The target is a PqqD family protein from Rhodospirillum rubrum.

Target sequence: MERRPDHSKDFAFMITLASRIAIRPGLMAREIDDEMVMMDIESGQYFTLDGVGTEVWRLLGQPIQVSTLGDRLMELYEGDRTAIDADLLRFLESLLEKRLIEIRP

Starting binder sequence: MSEAEELYAYFNAMFNALYKNPESDEELIEAYETFKKNLEKVIEIIKKNGVKGTFISFDGDVEYDAEEIAEILKKAFNRLAKLLEKRLKR

The predicted pose of the binder on its target:
């Protein structure tokens, strides 16, 4: 299922395979089994990630280029590269929309 | 302390107890009791305030209400409880 960005306002700078991304400071995140449980200190909002999302989150321990994340997912999961990249970009856009990650230069 | 700050504090204390890596049965029991106490506070606050959560996945996002969040956290606690039971029976 594809999730579309909000059409009311253009973000101007969507995530691409060339983007470098990092976890935003101020989050508490803890892993339980194959899921990540997260809390934003400022808002009190609660988030969880599935197993694939949790693996991506582990890789974000340091700022990383999106194409490198794609490389790593190709090593771990089945699928063609184009499908994996598309799914990864949608997932990262959701994280960005929720202010869980930020784009770095 | 705001409700958001209070929730964060109990949530953080709950998970810090889980990740202490206890070396003895006594330490494991203490971690379990600390987790349980803080979990009860977290559940109380999220239900009182109608806190919502978001499950984010490669298949899309799903929103949870406070009751669903509580059930997820209780499942995590139950897994810890089973590990404690198994270890103490050895």
């Amino acid at each position: 299922m594809e999730r579309r960005p909000d059409h009311s306002k253009d973000f101007a700078f969507m995530i691409t395979l060339a983007s470098r991304i990092a976890i935003r400071p101020g989050l508490m995140a803890r892993e339980i089994d194959d899921e990540m449980v997260m809390m934003d200190i400022e808002s009190g909002q609660y988030f969880t990630l599935d197993g694939v999302g949790t693996e991506v989150w582990r890789l974000l321990g340091q700022p990383i280029q999106v194409s490198t994340l794609g490389d790593r997912l190709m090593e771990l999961y089945e699928g063609d590269r184009t499908a994996i990249d598309a799914d990864l970009l949608r997932f990262l856009e959701s994280l960005l929309e929720k202010r869980l990650i930020e784009i770095r230069p | 302390m705001s409700e958001a700050e209070e929730l964060y504090a109990y949530f953080n204390a709950m998970f810090n107890a889980l990740y202490k890596n206890p070396e003895s049965d006594e330490e494991l029991i203490e971690a379990y009791e600390t987790f349980k106490k803080n979990l009860e506070k977290v559940i109380e606050i999220i239900k009182k305030n109608g806190v919502k959560g978001t499950f984010i996945s490669f298949d899309g996002d799903v929103e949870y209400d406070a009751e669903e969040i509580a059930e997820i956290l209780k499942k995590a606690f139950n897994r810890l409880a089973k590990l404690l039971e198994k270890r103490l029976k050895r």

All structures and binding outcomes described here are computed, and none has been measured.

## Mutant 1

The binder edits are alanine 13 to asparagine, valine 51 to isoleucine and phenylalanine 55 to lysine. Ala13, in helix 1, has no stable partner, loop residue Val51 grazes target Gly44, and Phe55, in strand 1, lies against target Thr48, Leu49 and Asp50. The mutant ranks far worse than the starting design, which remains the current lead. No reliable pose emerges, possibly because a charged chain replaces a packing ring.

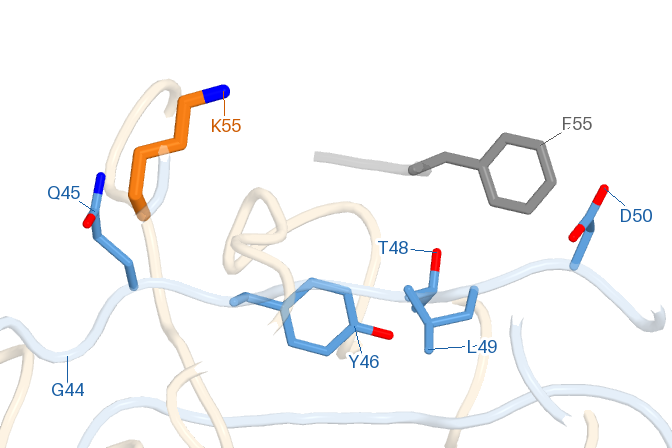
Phenylalanine 55 to lysine on the earlier pose near Thr48, Leu49 and Asp50, with the old side chain gray, the new one orange and target residues blue. The close-ups each come from a single predicted structure, whose polar contacts are dashed; the discussion ignores those that don't recur across predictions.

## Mutant 2

Asparagine 16 to isoleucine replaces a helix 1 residue that hydrogen-bonds to target Arg30, and tyrosine 64 to histidine replaces a strand 2 residue that skims Thr48. Predicted binding is much weaker. The placement is uncertain, and isoleucine's inability to hydrogen-bond through its side chain may contribute.

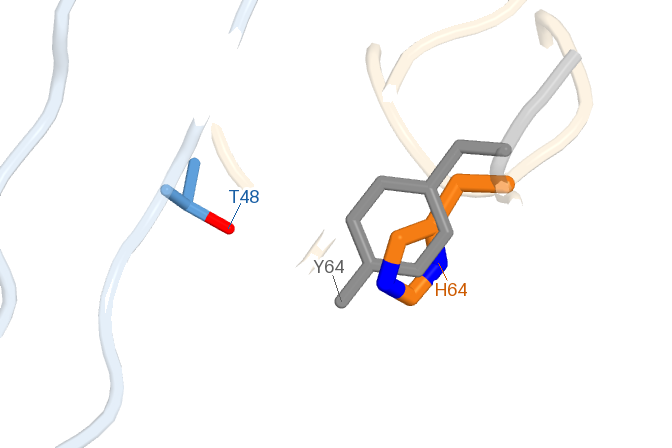
Tyrosine 64 to histidine beside target Thr48.

## Mutant 3

Phenylalanine 11 to lysine is paired with glycine 60 to alanine. Phe11, in helix 1, covers target Met28, Val37, Met39 and Tyr46, while loop residue Gly60 has no lasting contact. The mutant ranks about level and is not kept. The pose shifts, and Lys11 hydrogen-bonds to the target's Ile41 backbone. Binder Met14 now meets Met39 and Tyr46, perhaps compensating for the ring.

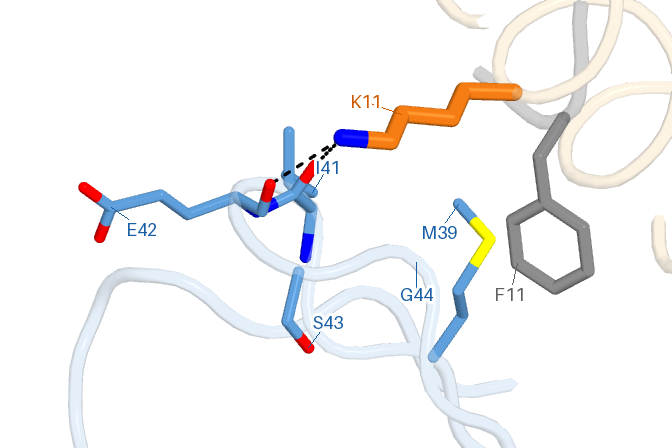
Phenylalanine 11 to lysine near target Met39 and Ile41, with the old binder overlaid on the new pose.

## Mutant 4

The loop after strand 1 receives serine 57 to methionine and phenylalanine 58 to valine. Ser57 touches target Asp50, and Phe58 occupies a largely hydrophobic pocket formed by Val52, Val56, Leu73, Asp87, Leu88 and Phe91. This is a far poorer predicted binder, with no dependable pose. Valine is probably too short to fill the pocket.

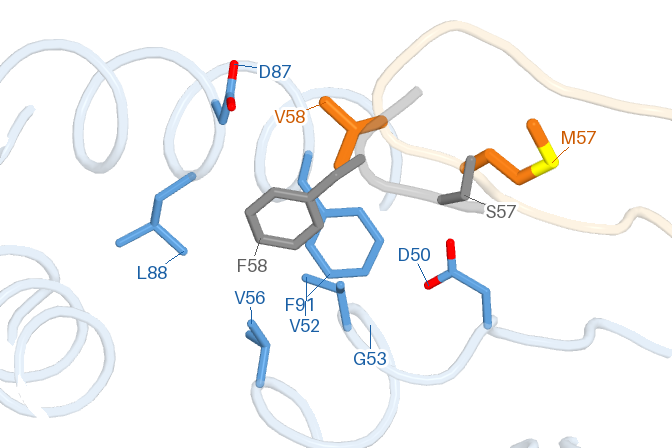
Phenylalanine 58 to valine and serine 57 to methionine near target Asp50, Val52 and Phe91.

## Mutant 5

The edits are asparagine 16 to glutamine, valine 51 to glutamine and phenylalanine 58 to leucine. The original residues respectively bond to target Arg30, brush Gly44 and fill the pocket. Together the edits are expected to hurt. Gln51 hydrogen-bonds to the Gly44 backbone, but Gln16 loses Arg30, and Leu58 no longer reaches Val56, Leu73 or Leu88. Hydrophobicity without the ring's reach seems insufficient.

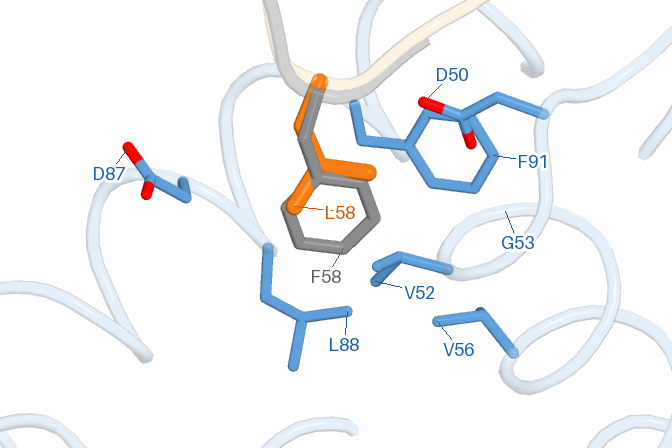
Phenylalanine 58 to leucine among target Val52, Val56, Asp87 and Phe91.

## Mutant 6

Tyrosine 8 to lysine accompanies threonine 54 to leucine. Tyr8, in helix 1, rests on target Met28, Met39 and Ile41. Thr54, in strand 1, pairs through its backbone with Tyr46 and Thr48 and touches Phe47 and Lys98. The mutant ranks worse. Leu54 preserves those contacts, while Lys8 bonds to the Ile41 and Glu42 backbone but loses Met28. That loss may matter, although binder Asp61 also gives up its hydrogen bond to target Ser94.

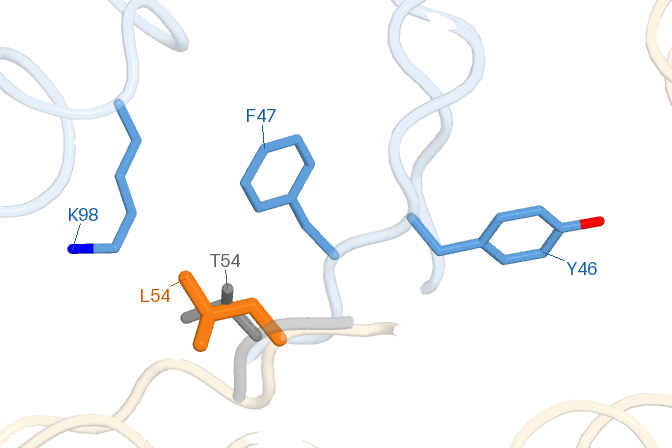
Threonine 54 to leucine beside target Tyr46, Phe47 and Lys98.

## Mutant 7

Tyrosine 19 to valine alters a helix 1 residue that leans on target Arg30 and hydrogen-bonds to the Glu31 backbone. Isoleucine 72 to valine, in helix 3, alters a marginal contact with Tyr46. Predicted binding is essentially unchanged, and the current lead stays. Val72 remains marginal and Val19 has no stable partner, suggesting that Tyr19 is dispensable.

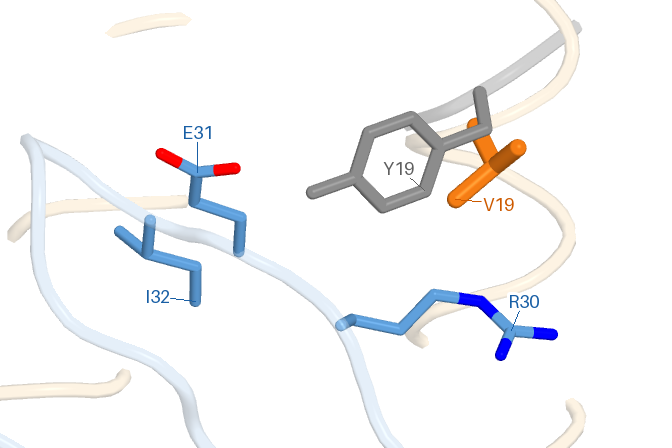
Tyrosine 19 to valine near target Arg30, Glu31 and Ile32.

## Mutant 8

This mutant combines threonine 54 to serine, isoleucine 56 to asparagine and arginine 79 to lysine. Thr54 and Ile56 pair with the target's strand, and the Ile56 side chain nestles against Leu49, Phe91, Leu95 and Lys98. Arg79, in helix 3, forms a salt bridge with target Asp33. The mutant is expected to be a much weaker binder and cannot be placed reliably. A polar amide among hydrophobic neighbours is a plausible cause.

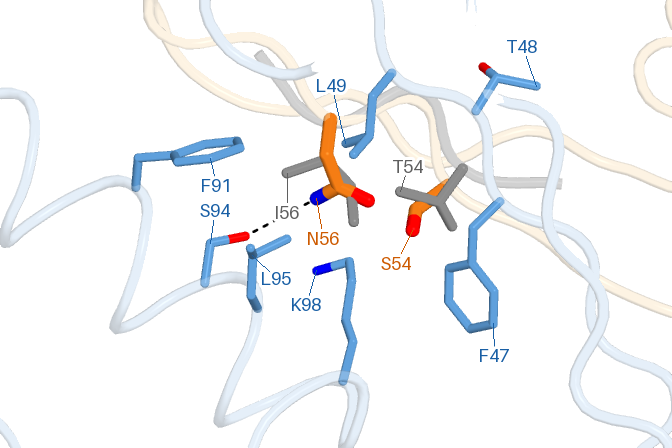
Isoleucine 56 to asparagine and threonine 54 to serine near target Phe47, Leu49, Phe91 and Leu95.

## Mutant 9

The edits are leucine 7 to tryptophan, asparagine 12 to leucine and phenylalanine 58 to lysine. In helix 1, Leu7 touches target Met39, and Asn12 touches Met28 and hydrogen-bonds to Arg30. Phe58 fills the pocket. The mutant ranks far worse, and its pose is unresolved. Burying a charge in the pocket is probably costly, though the helix edits may add to the damage.

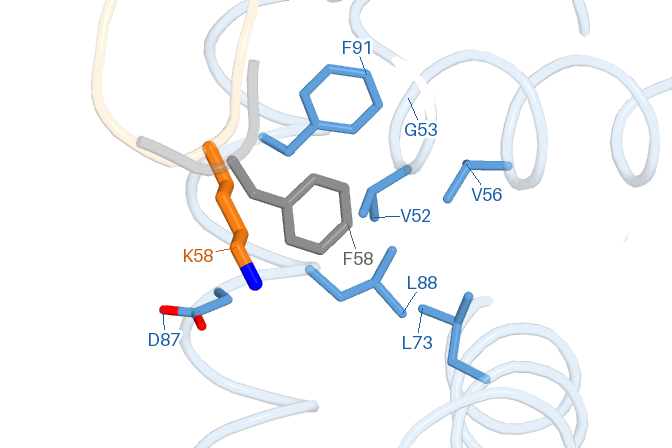
Phenylalanine 58 to lysine among target Val52, Leu73, Asp87 and Phe91.

## Mutant 10

Tyrosine 8 to phenylalanine removes the hydroxyl from the ring on target Met28, Met39 and Ile41. Aspartate 59 to histidine and glycine 60 to aspartate change loop residues without steady partners. Predicted binding is weaker, and no trustworthy pose results. Contacts do not explain this, but losing a flexible glycine could strain the loop carrying Phe58.

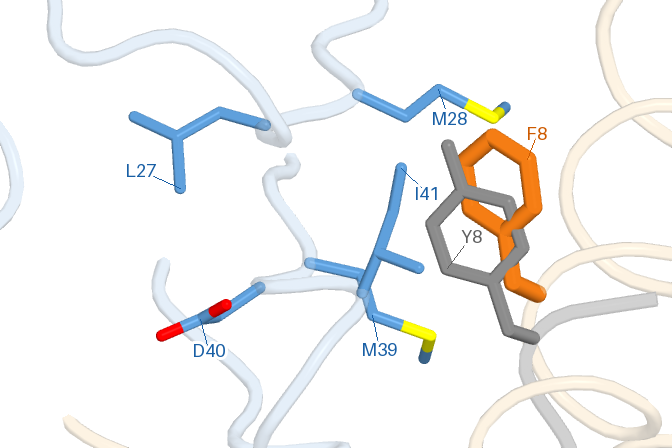
Tyrosine 8 to phenylalanine near target Met28, Met39 and Ile41.

## Mutant 11

Tyrosine 8 to aspartate and arginine 79 to leucine replace the same ring and the salt bridge to target Asp33. The result is a poorer predicted binder. Asp8 only grazes Met28 and Ile41, Leu79 only grazes Asp33, and binder Ala76 leaves Ile32. Lost hydrophobic cover and lost charge pairing could both contribute.

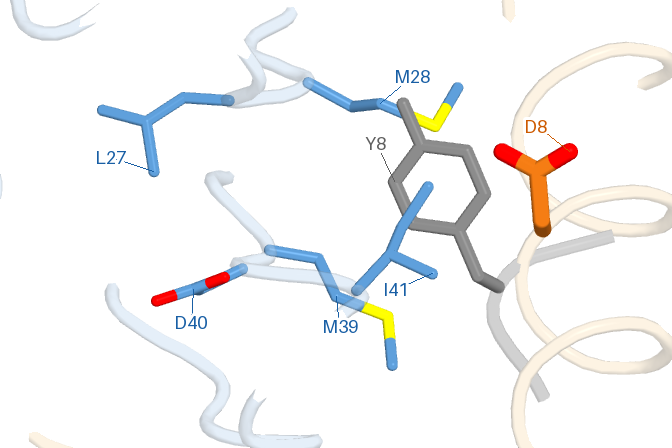
Tyrosine 8 to aspartate near target Met28, Met39 and Ile41.

## Mutant 12

Tyrosine 8 to isoleucine again changes the contact with target Met28, Met39 and Ile41, and lysine 52 to phenylalanine changes a loop residue that skims Tyr46. The pair is expected to hurt. Phe52 stays peripheral, Ile8 misses Met28, and binder Phe11 loses Val37. Tyrosine may suit this patch best, although no edit at position 8 is tested alone.

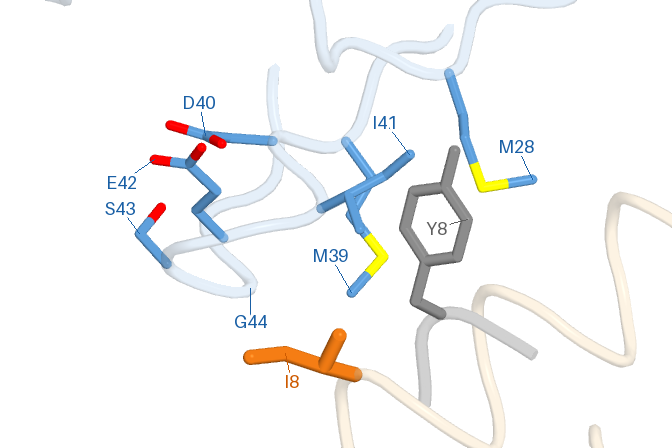
Tyrosine 8 to isoleucine near target Met28, Met39 and Ile41.

## Mutant 13

The edits are alanine 9 to isoleucine, glycine 53 to phenylalanine and threonine 54 to isoleucine. Ala9, in helix 1, has no stable partner. In strand 1, Gly53 brushes target Tyr46, and Thr54 pairs with the target's strand beside Phe47 and Lys98. The mutant ranks better and becomes the current lead.

Phe53 spreads across target Val37, Tyr46, Phe47 and Thr48, Ile54 keeps the threonine's contacts, and Ile9 makes none. Helix 1 exchanges some packing by Tyr8 and Phe11 for hydrogen bonds from Glu3 and Ala4 to Tyr46. Added hydrophobic cover along the strand is a likely benefit, but no edit can be credited separately.

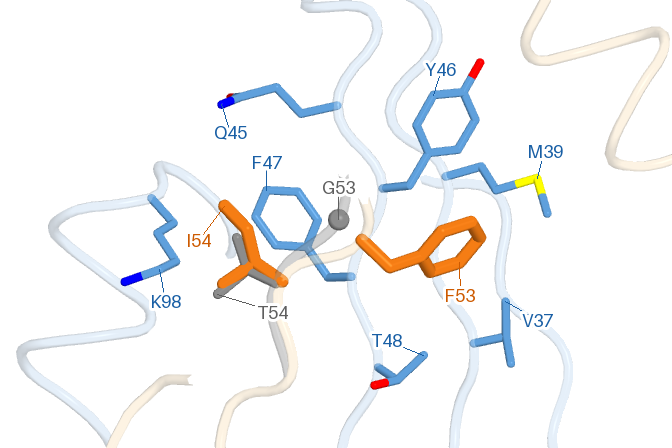
Threonine 54 to isoleucine and glycine 53 to phenylalanine against target Val37, Tyr46, Phe47 and Thr48.

## Mutant 14

Phenylalanine 11 to proline replaces a ring now touching target Ile32, Val37 and Met39, and isoleucine 54 to threonine reverts the residue beside Phe47 and Lys98. Predicted binding is far weaker, with no convincing pose. Since earlier designs tolerate Thr54, disruption of helix 1 by proline is the likelier cause.

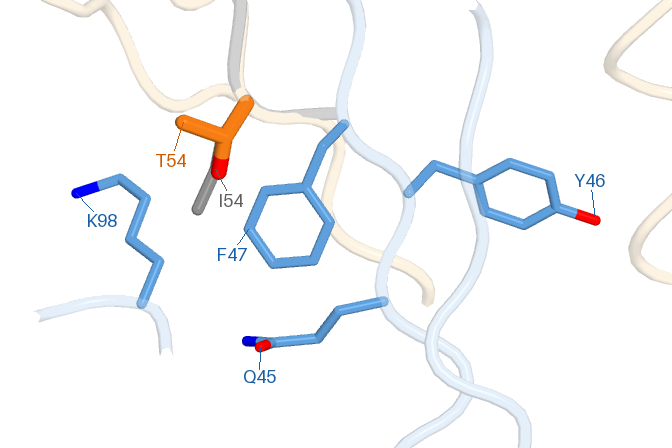
Isoleucine 54 to threonine beside target Tyr46, Phe47 and Lys98.

## Mutant 15

Glutamate 3 to isoleucine changes a helix 1 residue bonded to target Tyr46, and phenylalanine 58 to asparagine changes the pocket residue. The mutant ranks far worse and has no settled placement. A small polar side chain probably fits the pocket poorly, consistent with the decline of every mutant lacking Phe58.

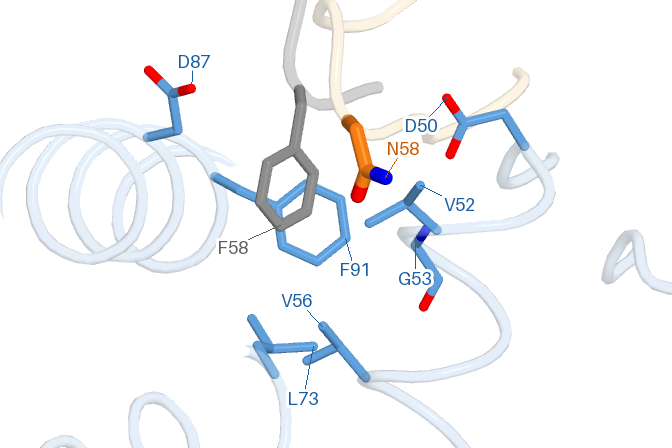
Phenylalanine 58 to asparagine on the earlier pose, among target Val52, Val56, Leu73 and Phe91.

## Mutant 16

The edits are tyrosine 19 to glutamate, phenylalanine 53 to glycine and phenylalanine 55 to lysine. Tyr19 now hydrogen-bonds to target Asp33, Phe53 covers Val37 and Tyr46 through Thr48, and Phe55 touches Thr48 and Asp50. This is a much poorer predicted binder, without a reliable pose. Removing both rings probably strips the strand of packing, and Lys55 is shared with mutant 1.

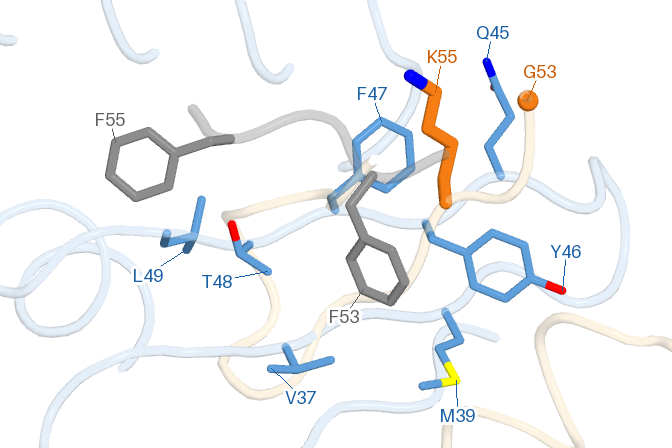
Phenylalanine 53 to glycine and phenylalanine 55 to lysine on the earlier pose, near target Val37, Tyr46 and Thr48.

## Mutant 17

Alanine 4 to proline joins phenylalanine 53 to leucine and serine 57 to glutamine. Ala4 touches target Ile41 and bonds through its backbone to Tyr46, Phe53 lies along the target's strand, and Ser57 touches Asp50. The edits are expected to hurt badly, and the pose is undetermined. Proline may disturb the start of helix 1, while leucine offers less surface than the ring.

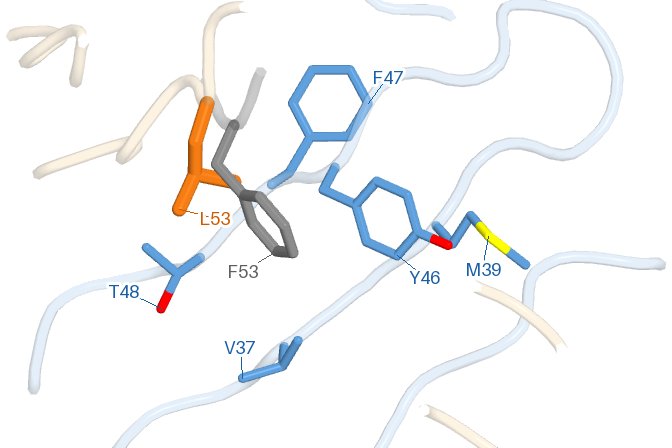
Phenylalanine 53 to leucine near target Val37, Tyr46 and Phe47.

## Mutant 18

Tyrosine 64 to leucine, in strand 2, and lysine 75 to arginine, in helix 3, change residues with no steady target contact in the current lead. The mutant is expected to be a stronger binder and is carried forward. Leu64 merely skims target Thr48, but Arg75 reaches Asp33, and helix 1 regains some contacts while shedding others. A second arginine beside this acidic residue may explain the gain.

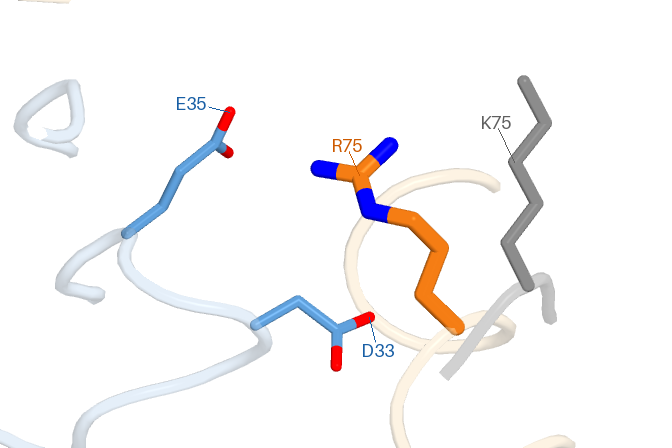
Lysine 75 to arginine near target Asp33 and Glu35, with the old binder overlaid on the new pose.

## Mutant 19

Tyrosine 19 to glutamate is combined with phenylalanine 55 to methionine. Tyr19 is back against target Arg30 and the Glu31 backbone, and Phe55 lies on Thr48, Leu49 and Asp50. Predicted binding is stronger, and both edits are kept.

Glu19 forms a salt bridge with Arg30, and binder Asn16 regains its hydrogen bond there. Met55 only brushes Thr48, and Phe53 loses Val37. The charge pairing is the likelier benefit, and in mutant 16 the accompanying edits presumably outweigh it. Position 55 evidently can do without a ring.

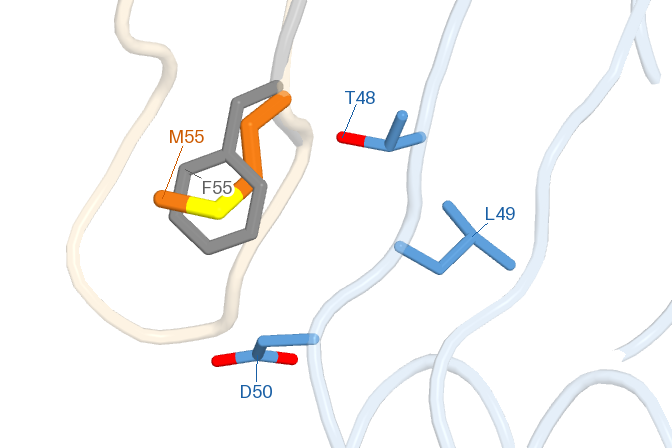
Phenylalanine 55 to methionine beside target Thr48, Leu49 and Asp50.

## The final design

Mutant 19 is the best design overall and ranks far better than the start, with a confidently predicted interface. It carries Ile9, Glu19, Phe53, Ile54, Met55, Leu64 and Arg75.

Final binder sequence: MSEAEELYIYFNAMFNALEKNPESDEELIEAYETFKKNLEKVIEIIKKNGVKFIMISFDGDVELDAEEIAEILKRAFNRLAKLLEKRLKR

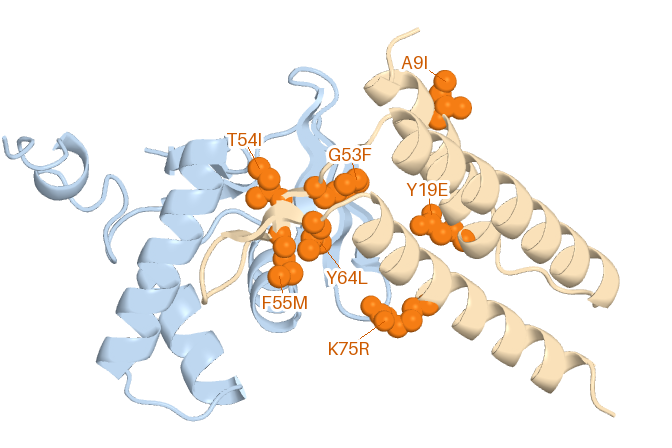
The final complex, with the target pale blue, the binder pale orange and side chains that differ from the start as orange spheres.

The predictions favor a binder strand that pairs with the backbone of target Tyr46 and Thr48 and carries hydrophobic side chains: an aromatic ring at 53, isoleucine at 54, and isoleucine at 56 against Leu49, Phe91 and Leu95. Just beyond it, they favor phenylalanine at 58 in the pocket lined by Val52, Val56, Leu73 and Leu88. Helix 1 covers the target's Met28, Met39 and Ile41 patch with Leu7, Tyr8 and Phe11, of which Phe11 appears replaceable if the pose adjusts.

The favored polar contacts complement the target's charges. Binder Asn12, Asn16 and Glu19 surround Arg30, Arg75 and Arg79 pair with Asp33, and Asp61 meets Lys98 and Ser94. The predictions argue against smaller or polar residues at 58, asparagine at 56, lysine at 55, replacing Tyr8, and proline in helix 1, although each of these is tested only alongside other edits.